# A minibinder against the C-terminal face of a carboxymuconolactone decarboxylase

The surface covered by the binder lay mainly on the C-terminal helices of a carboxymuconolactone decarboxylase from Erwiniaceae, where alanines and leucines sit among polar and charged residues. The 88-residue minibinder met it with helices 3 and 4 and a C-terminal tail rich in acidic residues. All structures and outcomes here reflect how a prediction model saw the interface, and none was measured in a laboratory.

Target sequence: MMNSTDSLNPGQRAIIPIAAFTAKGDLSSLAAALDNGLNAGLTINEIKEVLLQMYAYTGFPRSLNGITAFMNVVNDREAAGKLDSQGTDPSPASADKSRAEVGAEIQTLIAGRVLKAEKGNFIAFLPEINVFLQEHLFADVISRDNLSLQDREIATIAALTALGGVEAQLKSHLAGGLNVGLSQQQIGALFTEYGNSVNNSEGQRGEALLAEVLLSRAAD

Starting binder: MYKEFKRFLRKLPGMGPDEQIIALKEYIEELENMDVPDSMKKMQRRIIRTLKIMLELVESGHYGVLDDLIELALARGPDDDDEEFEIF

The two are predicted to dock like this:
Amino acid sequence: MMNSTDSLNPGQRAIIPIAAFTAKGDLSSLAAALDNGLNAGLTINEIKEVLLQMYAYTGFPRSLNGITAFMNVVNDREAAGKLDSQGTDPSPASADKSRAEVGAEIQTLIAGRVLKAEKGNFIAFLPEINVFLQEHLFADVISRDNLSLQDREIATIAALTALGGVEAQLKSHLAGGLNVGLSQQQIGALFTEYGNSVNNSEGQRGEALLAEVLLSRAAD
Amino acid sequence: MYKEFKRFLRKLPGMGPDEQIIALKEYIEELENMDVPDSMKKMQRRIIRTLKIMLELVESGHYGVLDDLIELALARGPDDDDEEFEIF
Repeated sequence: MMNSTDSLNPGQRAIIPIAAFTAKGDLSSLAAALDNGLNAGLTINEIKEVLLQMYAYTGFPRSLNGITAFMNVVNDREAAGKLDSQGTDPSPASADKSRAEVGAEIQTLIAGRVLKAEKGNFIAFLPEINVFLQEHLFADVISRDNLSLQDREIATIAALTALGGVEAQLKSHLAGGLNVGLSQQQIGALFTEYGNSVNNSEGQRGEALLAEVLLSRAAD
Repeated sequence: MYKEFKRFLRKLPGMGPDEQIIALKEYIEELENMDVPDSMKKMQRRIIRTLKIMLELVESGHYGVLDDLIELALARGPDDDDEEFEIF
């Protein structure tokens, strides 16, 4: 039997409980997951990037609690004499493209198509939300290149799985993960890890949604 | 062609993983070598893609995803509407 988590490296696997426990607001489990993430080779800056993007799914309160928990983990490890890699800063914002252009490009890459106002869709109904998605979420946050789009989608998928009640968005990001280069084996490994580290029944629900996405893509 | 595909899917859960891999590879090859009318080529491609997805799931040990996919595919009629997902 193949090991179903081998398609993700240890750092990628560690993102999963970090994102999930942040979304759940489970601070004791989160502290352990953060400590394990540094042991698994995630840099301080990579974990900061995961926590930075969590507000988009959890709201600021749970993201801020996660950031505070990580600050405490880093301080405790430094006091214990552990050496953690800082990691890299993101590249400066583009001088040549507006935030709207950057955001639309990233949204298109993840969505697999250009999203625009059409009769009956949310963009036509409330266009300001797509401006905020493009200019702020995608351009200001997701574009930061010190965490890969693949790893950002791992964090997003794990957070949405933990939230519950957002199955449309979870399916969208399962497809988005495939669009940015995650394989179906890697997303399968994500849910195996989620089931082992976070919650088995939630991981199984994620697997059911992955099957729906894969069947839909076979029809294309 | 579609009835044969569903018959194959109904048999798949009764096999162990090694037997599933062999059966999937053989059926994919059979379908890839089958000369079909132009009116059936879309269905042929869809079936082959679905089987290849299933093969990768078995080979990677994702049996729960495979079982879910089999159940969904058996519930689906020969008509197929694309599903669009909302973007967050």

Every mutation was made in the binder, and each variant was compared with the baseline, the best design up to that point.

## Helix 3 and the tail

Arginine in place of Leu57, with aspartate in place of Glu84, gave a large predicted loss. Leu57, on helix 3, had rested against the target's Leu214, whereas Glu84, in the tail, only grazed its Arg113. The variant could not be placed reliably. A charge at a hydrophobic contact was the likelier cause, although the mutations were not separated.

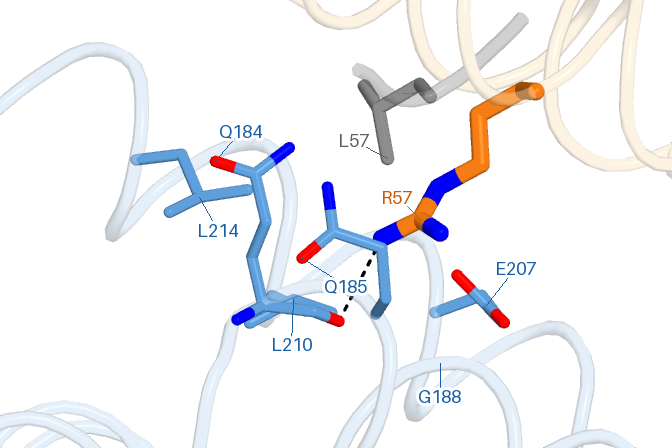
Arginine in place of Leu57 near target Leu214 and Leu210, with the old side chain gray, the new one orange and target residues blue. The close-ups each come from a single predicted structure, whose polar contacts are dashed; the text goes by what most predictions agree on, which may be fewer bonds.

Glutamate in place of Arg46, phenylalanine in place of Asp82 and glutamine in place of Glu83 were computed to be strongly unfavorable. Arg46 had touched the target's Ala219, and Glu83 had formed a salt bridge with its Lys171. No dependable binding mode remained. Disturbing these contacts may have outweighed any relief from removing the acids near target Asp220 and Glu212.

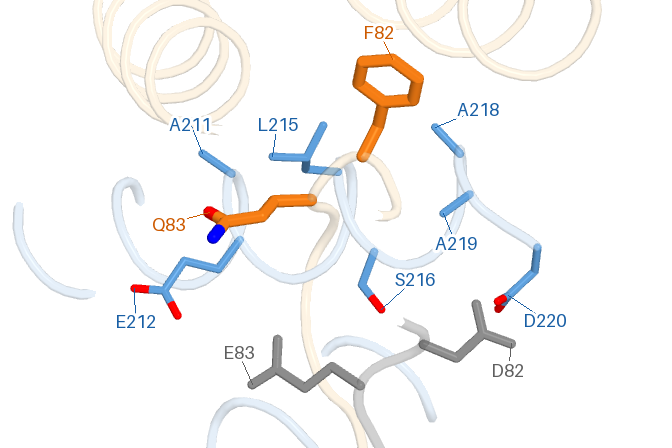
Phenylalanine in place of Asp82 and glutamine in place of Glu83, laid onto the earlier pose near target Glu212, Ser216 and Asp220.

A predicted gain came from tyrosine in place of Phe85 and asparagine in place of Phe88. Tyr85 stayed against the target's Lys171 and Ser172 but left Val213 and Ser216. Asn88 kept target Gln169 while giving up Ala56 and Tyr57, and the binder's His62 lost target Ser4. This thinner set of contacts did not explain the gain. The variant became the baseline.

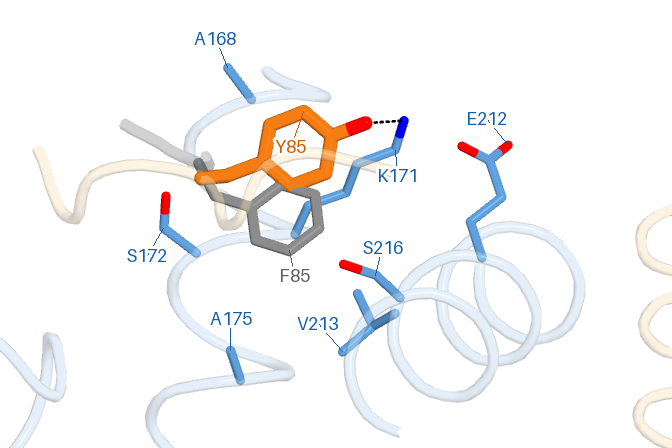
Tyrosine in place of Phe85, with target Lys171, Ser172, Val213 and Ser216.

Isoleucine in place of Arg46, tryptophan in place of Arg49 and valine in place of Leu69 produced a large predicted loss. Arg49 had lain against the target's Ala218 and hydrogen-bonded to the backbone of Asp220, its last residue, while Leu69 on helix 4 covered target Ala211 and Leu215. The model could not settle on an arrangement. Removing positive charge near the acidic terminus and shortening a hydrophobic side chain could each have contributed.

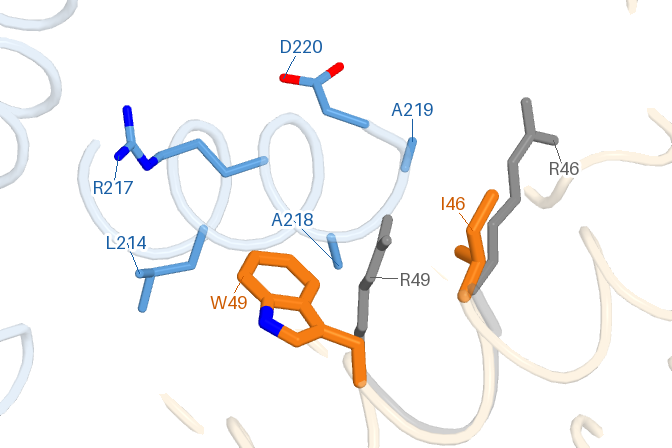
Tryptophan in place of Arg49 and isoleucine in place of Arg46, laid onto the earlier pose beside target Ala218, Ala219 and Asp220.

Isoleucine in place of Arg49, paired with asparagine in place of Glu86, was also computed to be strongly unfavorable. The interface became too uncertain to read. Glu86 had made a backbone hydrogen bond with the target's Ser172, which asparagine could in principle retain, whereas isoleucine's side chain could not replace the arginine's bond to target Asp220.

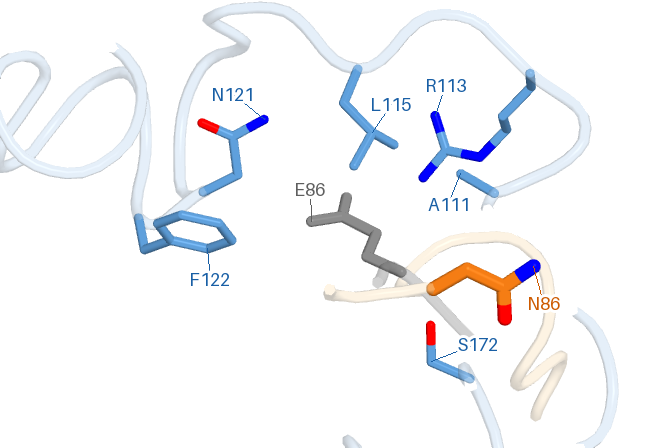
Asparagine in place of Glu86, near target Arg113 and Ser172.

## Helix 4 and the contacts on either side

Tryptophan in place of Asp68 and lysine in place of Tyr85 left the prediction about level. Trp68 still touched the target's Ala208 but lacked the aspartate's hydrogen bond, and Lys85 kept no lasting contact. The binder's Leu57 and Ile87 also lost target Leu214 and Ile110, respectively. These contacts appeared dispensable, unless the mutations offset each other, and the baseline stood.

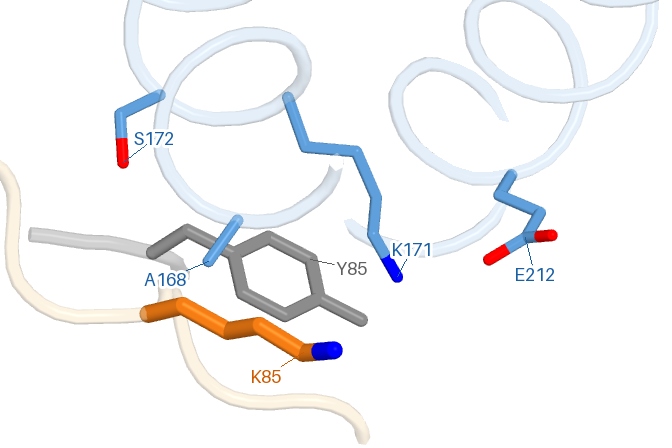
Lysine in place of Tyr85, with target Lys171, Ser172 and Glu212.

A large predicted loss followed lysine in place of Ser60 and glutamine in place of Glu84. Ser60, at the end of helix 3, had fitted against the target's Met2 and Gln185, while Glu84 only brushed Arg113. With no credible complex to inspect, crowding by the long lysine remained one possible explanation.

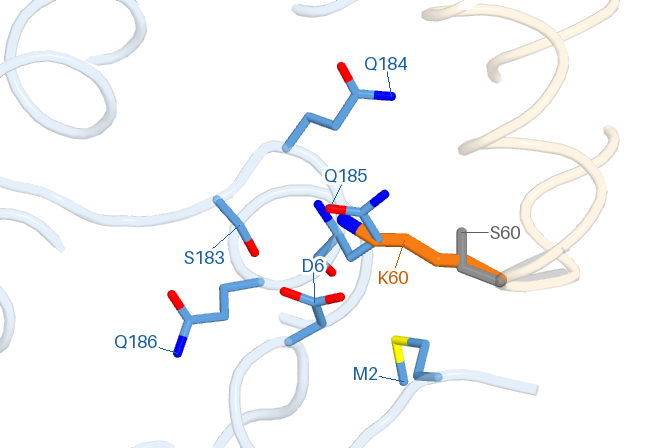
Lysine in place of Ser60, laid onto the earlier pose near target Met2, Gln184 and Gln185.

Lysine in place of Arg49, with phenylalanine in place of Tyr85, was computed to be roughly neutral. Lys49 kept the target's Ala218 and bonded to the backbone of Arg217 instead of Asp220, suggesting that another long, basic side chain could serve. Phe85 shifted from target Lys171 and Ser172 to Val213 and Ser216. Nearby, the binder's Glu86 gained target Ala168, and its Ile87 lost target Ile110 and Ser172. Neither mutation was kept.

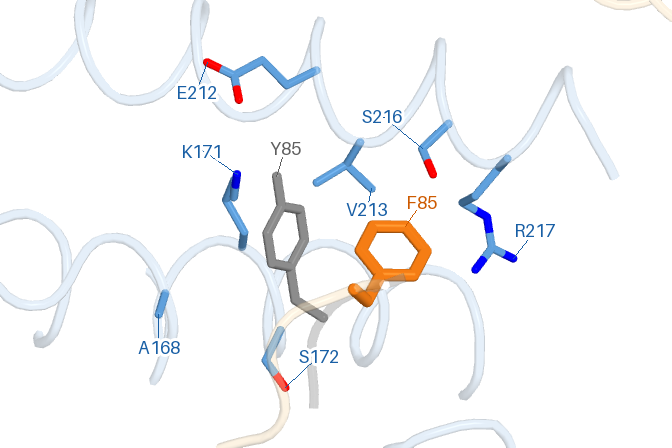
Phenylalanine in place of Tyr85, among target Lys171, Ser172, Val213 and Ser216.

Tryptophan in place of Arg49, methionine in place of Glu59 and serine in place of Asp82 brought a large predicted loss. Glu59 had shared a main-chain hydrogen bond with the target's Met1, and Asp82 had only skimmed Ser216. Neither relied much on its side chain for contact, so suspicion fell on Trp49, now present for a second time in a variant that could not be positioned with confidence.

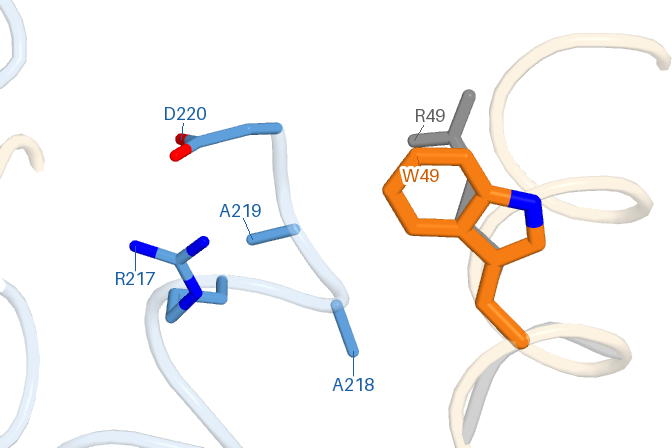
Tryptophan in place of Arg49, laid onto the earlier pose beside target Arg217, Ala218 and Asp220.

The combination of tyrosine in place of Gly64 and arginine in place of Leu72 was computed to be highly unfavorable. On helix 4, Gly64 had been just within reach of the target's Glu207, and Leu72 had lain across Ala211 and Glu212. Although arginine might have paired with Glu212, no reliable placement emerged. Lost hydrophobic packing or the tyrosine's bulk may have been responsible.

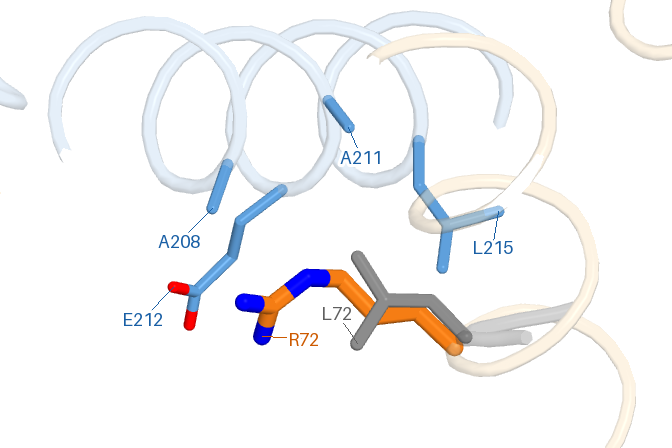
Arginine in place of Leu72, facing target Ala211, Glu212 and Leu215.

Asparagine in place of Asp68, glycine in place of Asp82 and arginine in place of Glu84 yielded a predicted gain. Asn68 remained against the target's Ala208 without the earlier hydrogen bond, Gly82 still grazed Ser216, and Arg84 had no persistent partner. The mutated residues thus formed nothing new. Together they made the binder less negative near the target's Glu207, Glu212 and Asp220, which may have eased repulsion. All three were carried into the new baseline.

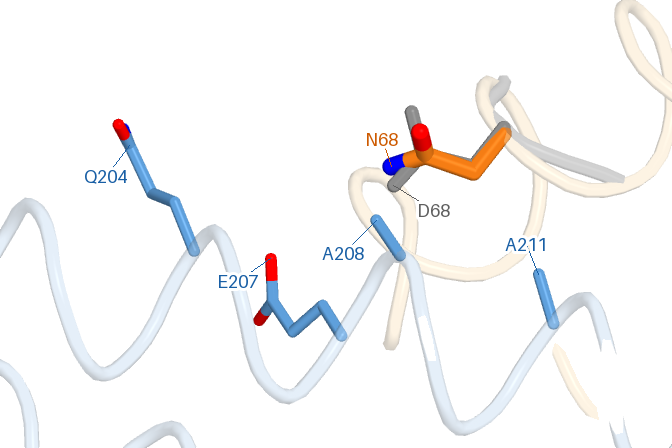
Asparagine in place of Asp68, beside target Glu207, Ala208 and Ala211.

## The target's terminus and the Ser172 region

Lysine in place of Arg49, leucine in place of Tyr63 and methionine in place of Gly64 were computed to be unfavorable. In this baseline, Arg49 bonded to the backbone of the target's Ala218 and Asp220, whereas Lys49 merely touched Ala218. Leu63 lost a faint contact with target Met1, and Met64 settled against Glu207. Unlike in the earlier neutral variant, lysine made no hydrogen bond, which may account for part of the loss.

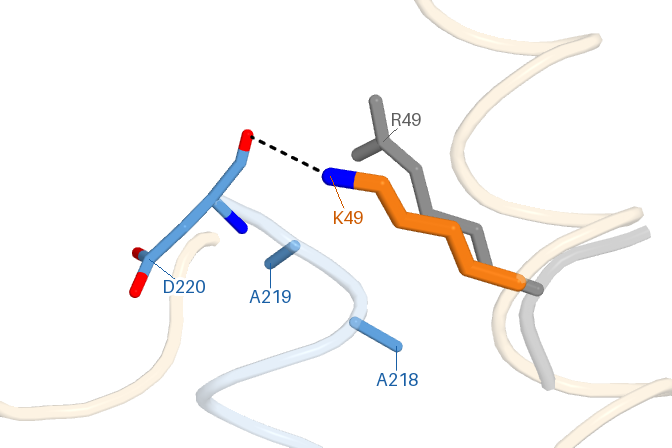
Lysine in place of Arg49, with target Ala218, Ala219 and Asp220.

Little predicted change resulted from aspartate in place of Glu83 and phenylalanine in place of both Tyr85 and Asn88. The shorter Asp83 lost the salt bridge to the target's Lys171 and a backbone bond with Ser216, but also escaped Glu212. Phe85 preserved the tyrosine's packing without its backbone bond to target Arg113. Phe88 lay against target Leu133, Gln169 and His173, where asparagine had made only glancing contact. These effects may have cancelled, and the baseline was retained.

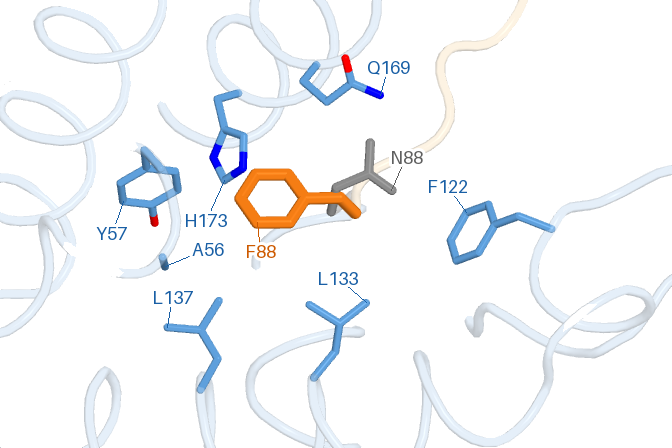
Phenylalanine in place of Asn88, among target Phe122, Leu133, Gln169 and His173.

Phenylalanine in place of Ile53, with histidine in place of Asn88, caused a large predicted loss. Ile53 had sat against the target's Leu214 and Ala218, with a backbone hydrogen bond to Gln184. The variant found no trustworthy binding mode. Because position 88 had already accommodated a ring, the likelier explanation was that phenylalanine fitted poorly in the isoleucine's space.

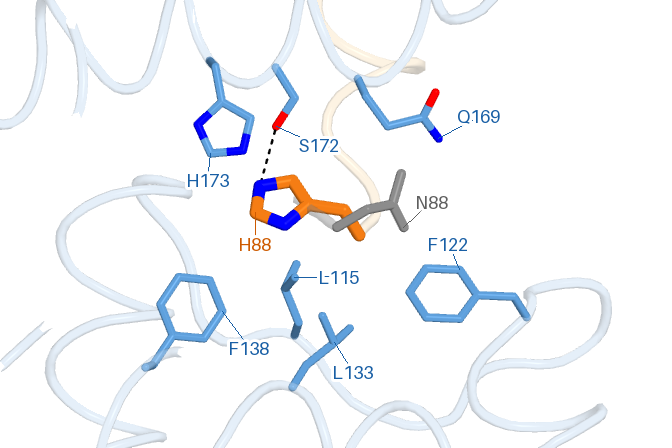
Histidine in place of Asn88, near target Phe122, Leu133 and His173.

Isoleucine in place of Arg49, threonine in place of Ile53 and phenylalanine in place of Gly82 were computed to be unfavorable. Ile49 touched the target's Ala218 but made no hydrogen bonds. The smaller Thr53 kept target Gln184 and Leu214 but no longer reached Ala218. Phe82 spread across target Leu215, Ser216 and Ala219, yet this added packing apparently did not make up for the contacts lost on helix 3.

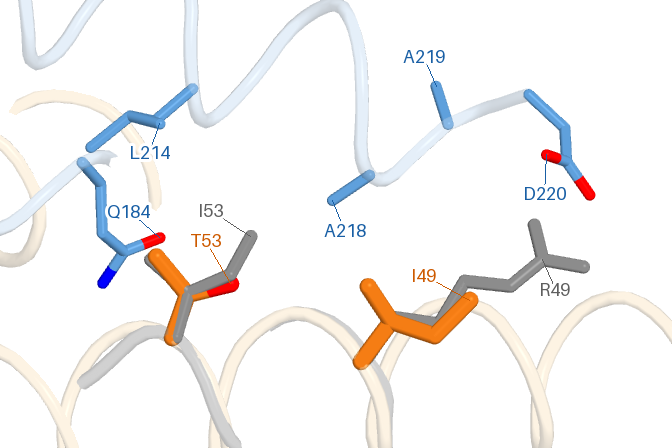
Threonine in place of Ile53 and isoleucine in place of Arg49, with target Gln184, Leu214, Ala218 and Asp220.

With leucine in place of both Ala73 and Asp81, the result was a predicted loss. Leu73 made fuller contact with the target's Leu215, while Leu81 lost the aspartate's light touch on Ser216 and Ala219. Elsewhere, the binder's Leu69 left target Ala211, and its Glu83 moved away from target Lys171 and Glu212. The added bulk may have displaced neighboring contacts.

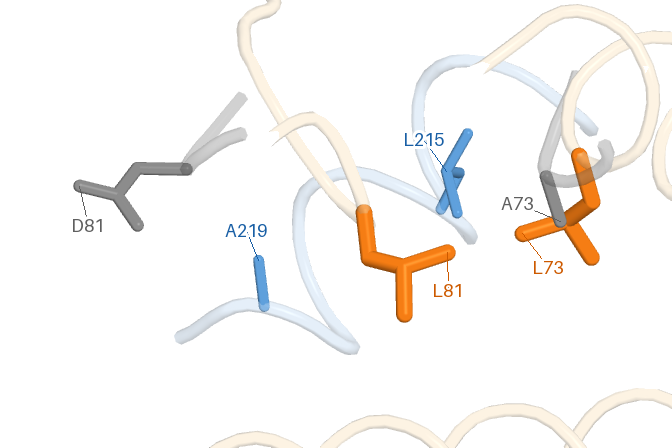
Leucine in place of Ala73 and of Asp81, near target Leu215 and Ala219.

Alanine in place of Asp81 and valine in place of Glu86 were computed to be about neutral. Ala81 still brushed the target's Ala219, while Val86 gave up a salt bridge with Arg113 and a backbone bond with Ser172. The binder's Glu83 lost its bond with target Ser216 but also its proximity to Glu212. Removing acidic residues may have compensated for the lost bonds. The baseline stayed.

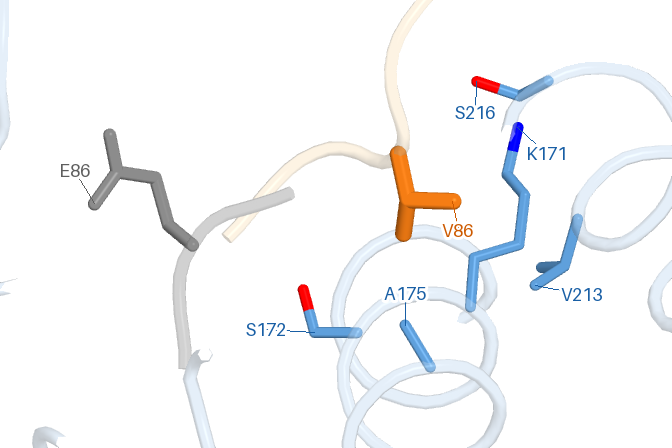
Valine in place of Glu86, with the old binder laid onto the new pose near target Lys171 and Ser172.

## The complete interface

The best design carried asparagine in place of Asp68, glycine in place of Asp82, arginine in place of Glu84, tyrosine in place of Phe85 and asparagine in place of Phe88. It represented a large predicted gain over the start, with a confidently modelled interface.

Final binder: MYKEFKRFLRKLPGMGPDEQIIALKEYIEELENMDVPDSMKKMQRRIIRTLKIMLELVESGHYGVLDNLIELALARGPDDDGERYEIN

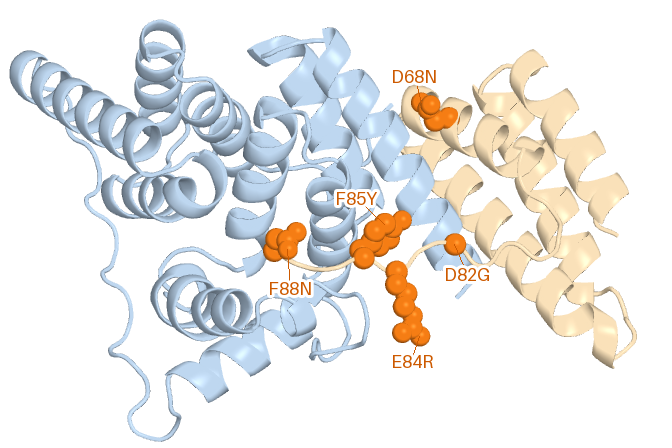
The final complex, with the target pale blue, the binder pale orange and side chains that differ from the start as orange spheres.

Because mutations always came in groups, the preferences at individual positions remain inferences. The predictions favor medium-sized aliphatic side chains at binder positions 53, 65, 69 and 72, covering the target's Leu210, Ala211, Leu214, Leu215 and Ala218. They favor arginine at binder positions 46 and 49 beside the target's terminus, with Arg49 bonding to its backbone, and a small residue at position 60 against target Gln185.

The tail appeared more adaptable. In the best design, the binder's Glu83 and Glu86 paired with target Lys171 and Arg113, Tyr85 lay by target Ser172, and Ile87 met target Ile110, Ala111 and Leu115, yet positions 83, 85 and 86 all changed in neutral variants. Overall, the predictions favor shedding acidic side chains that lack a firm partner, as at binder positions 68, 82 and 84. They argue against charge at 57 or 72, hydrophobic replacements at 49, and extra bulk at 53, 60, 64 or 73.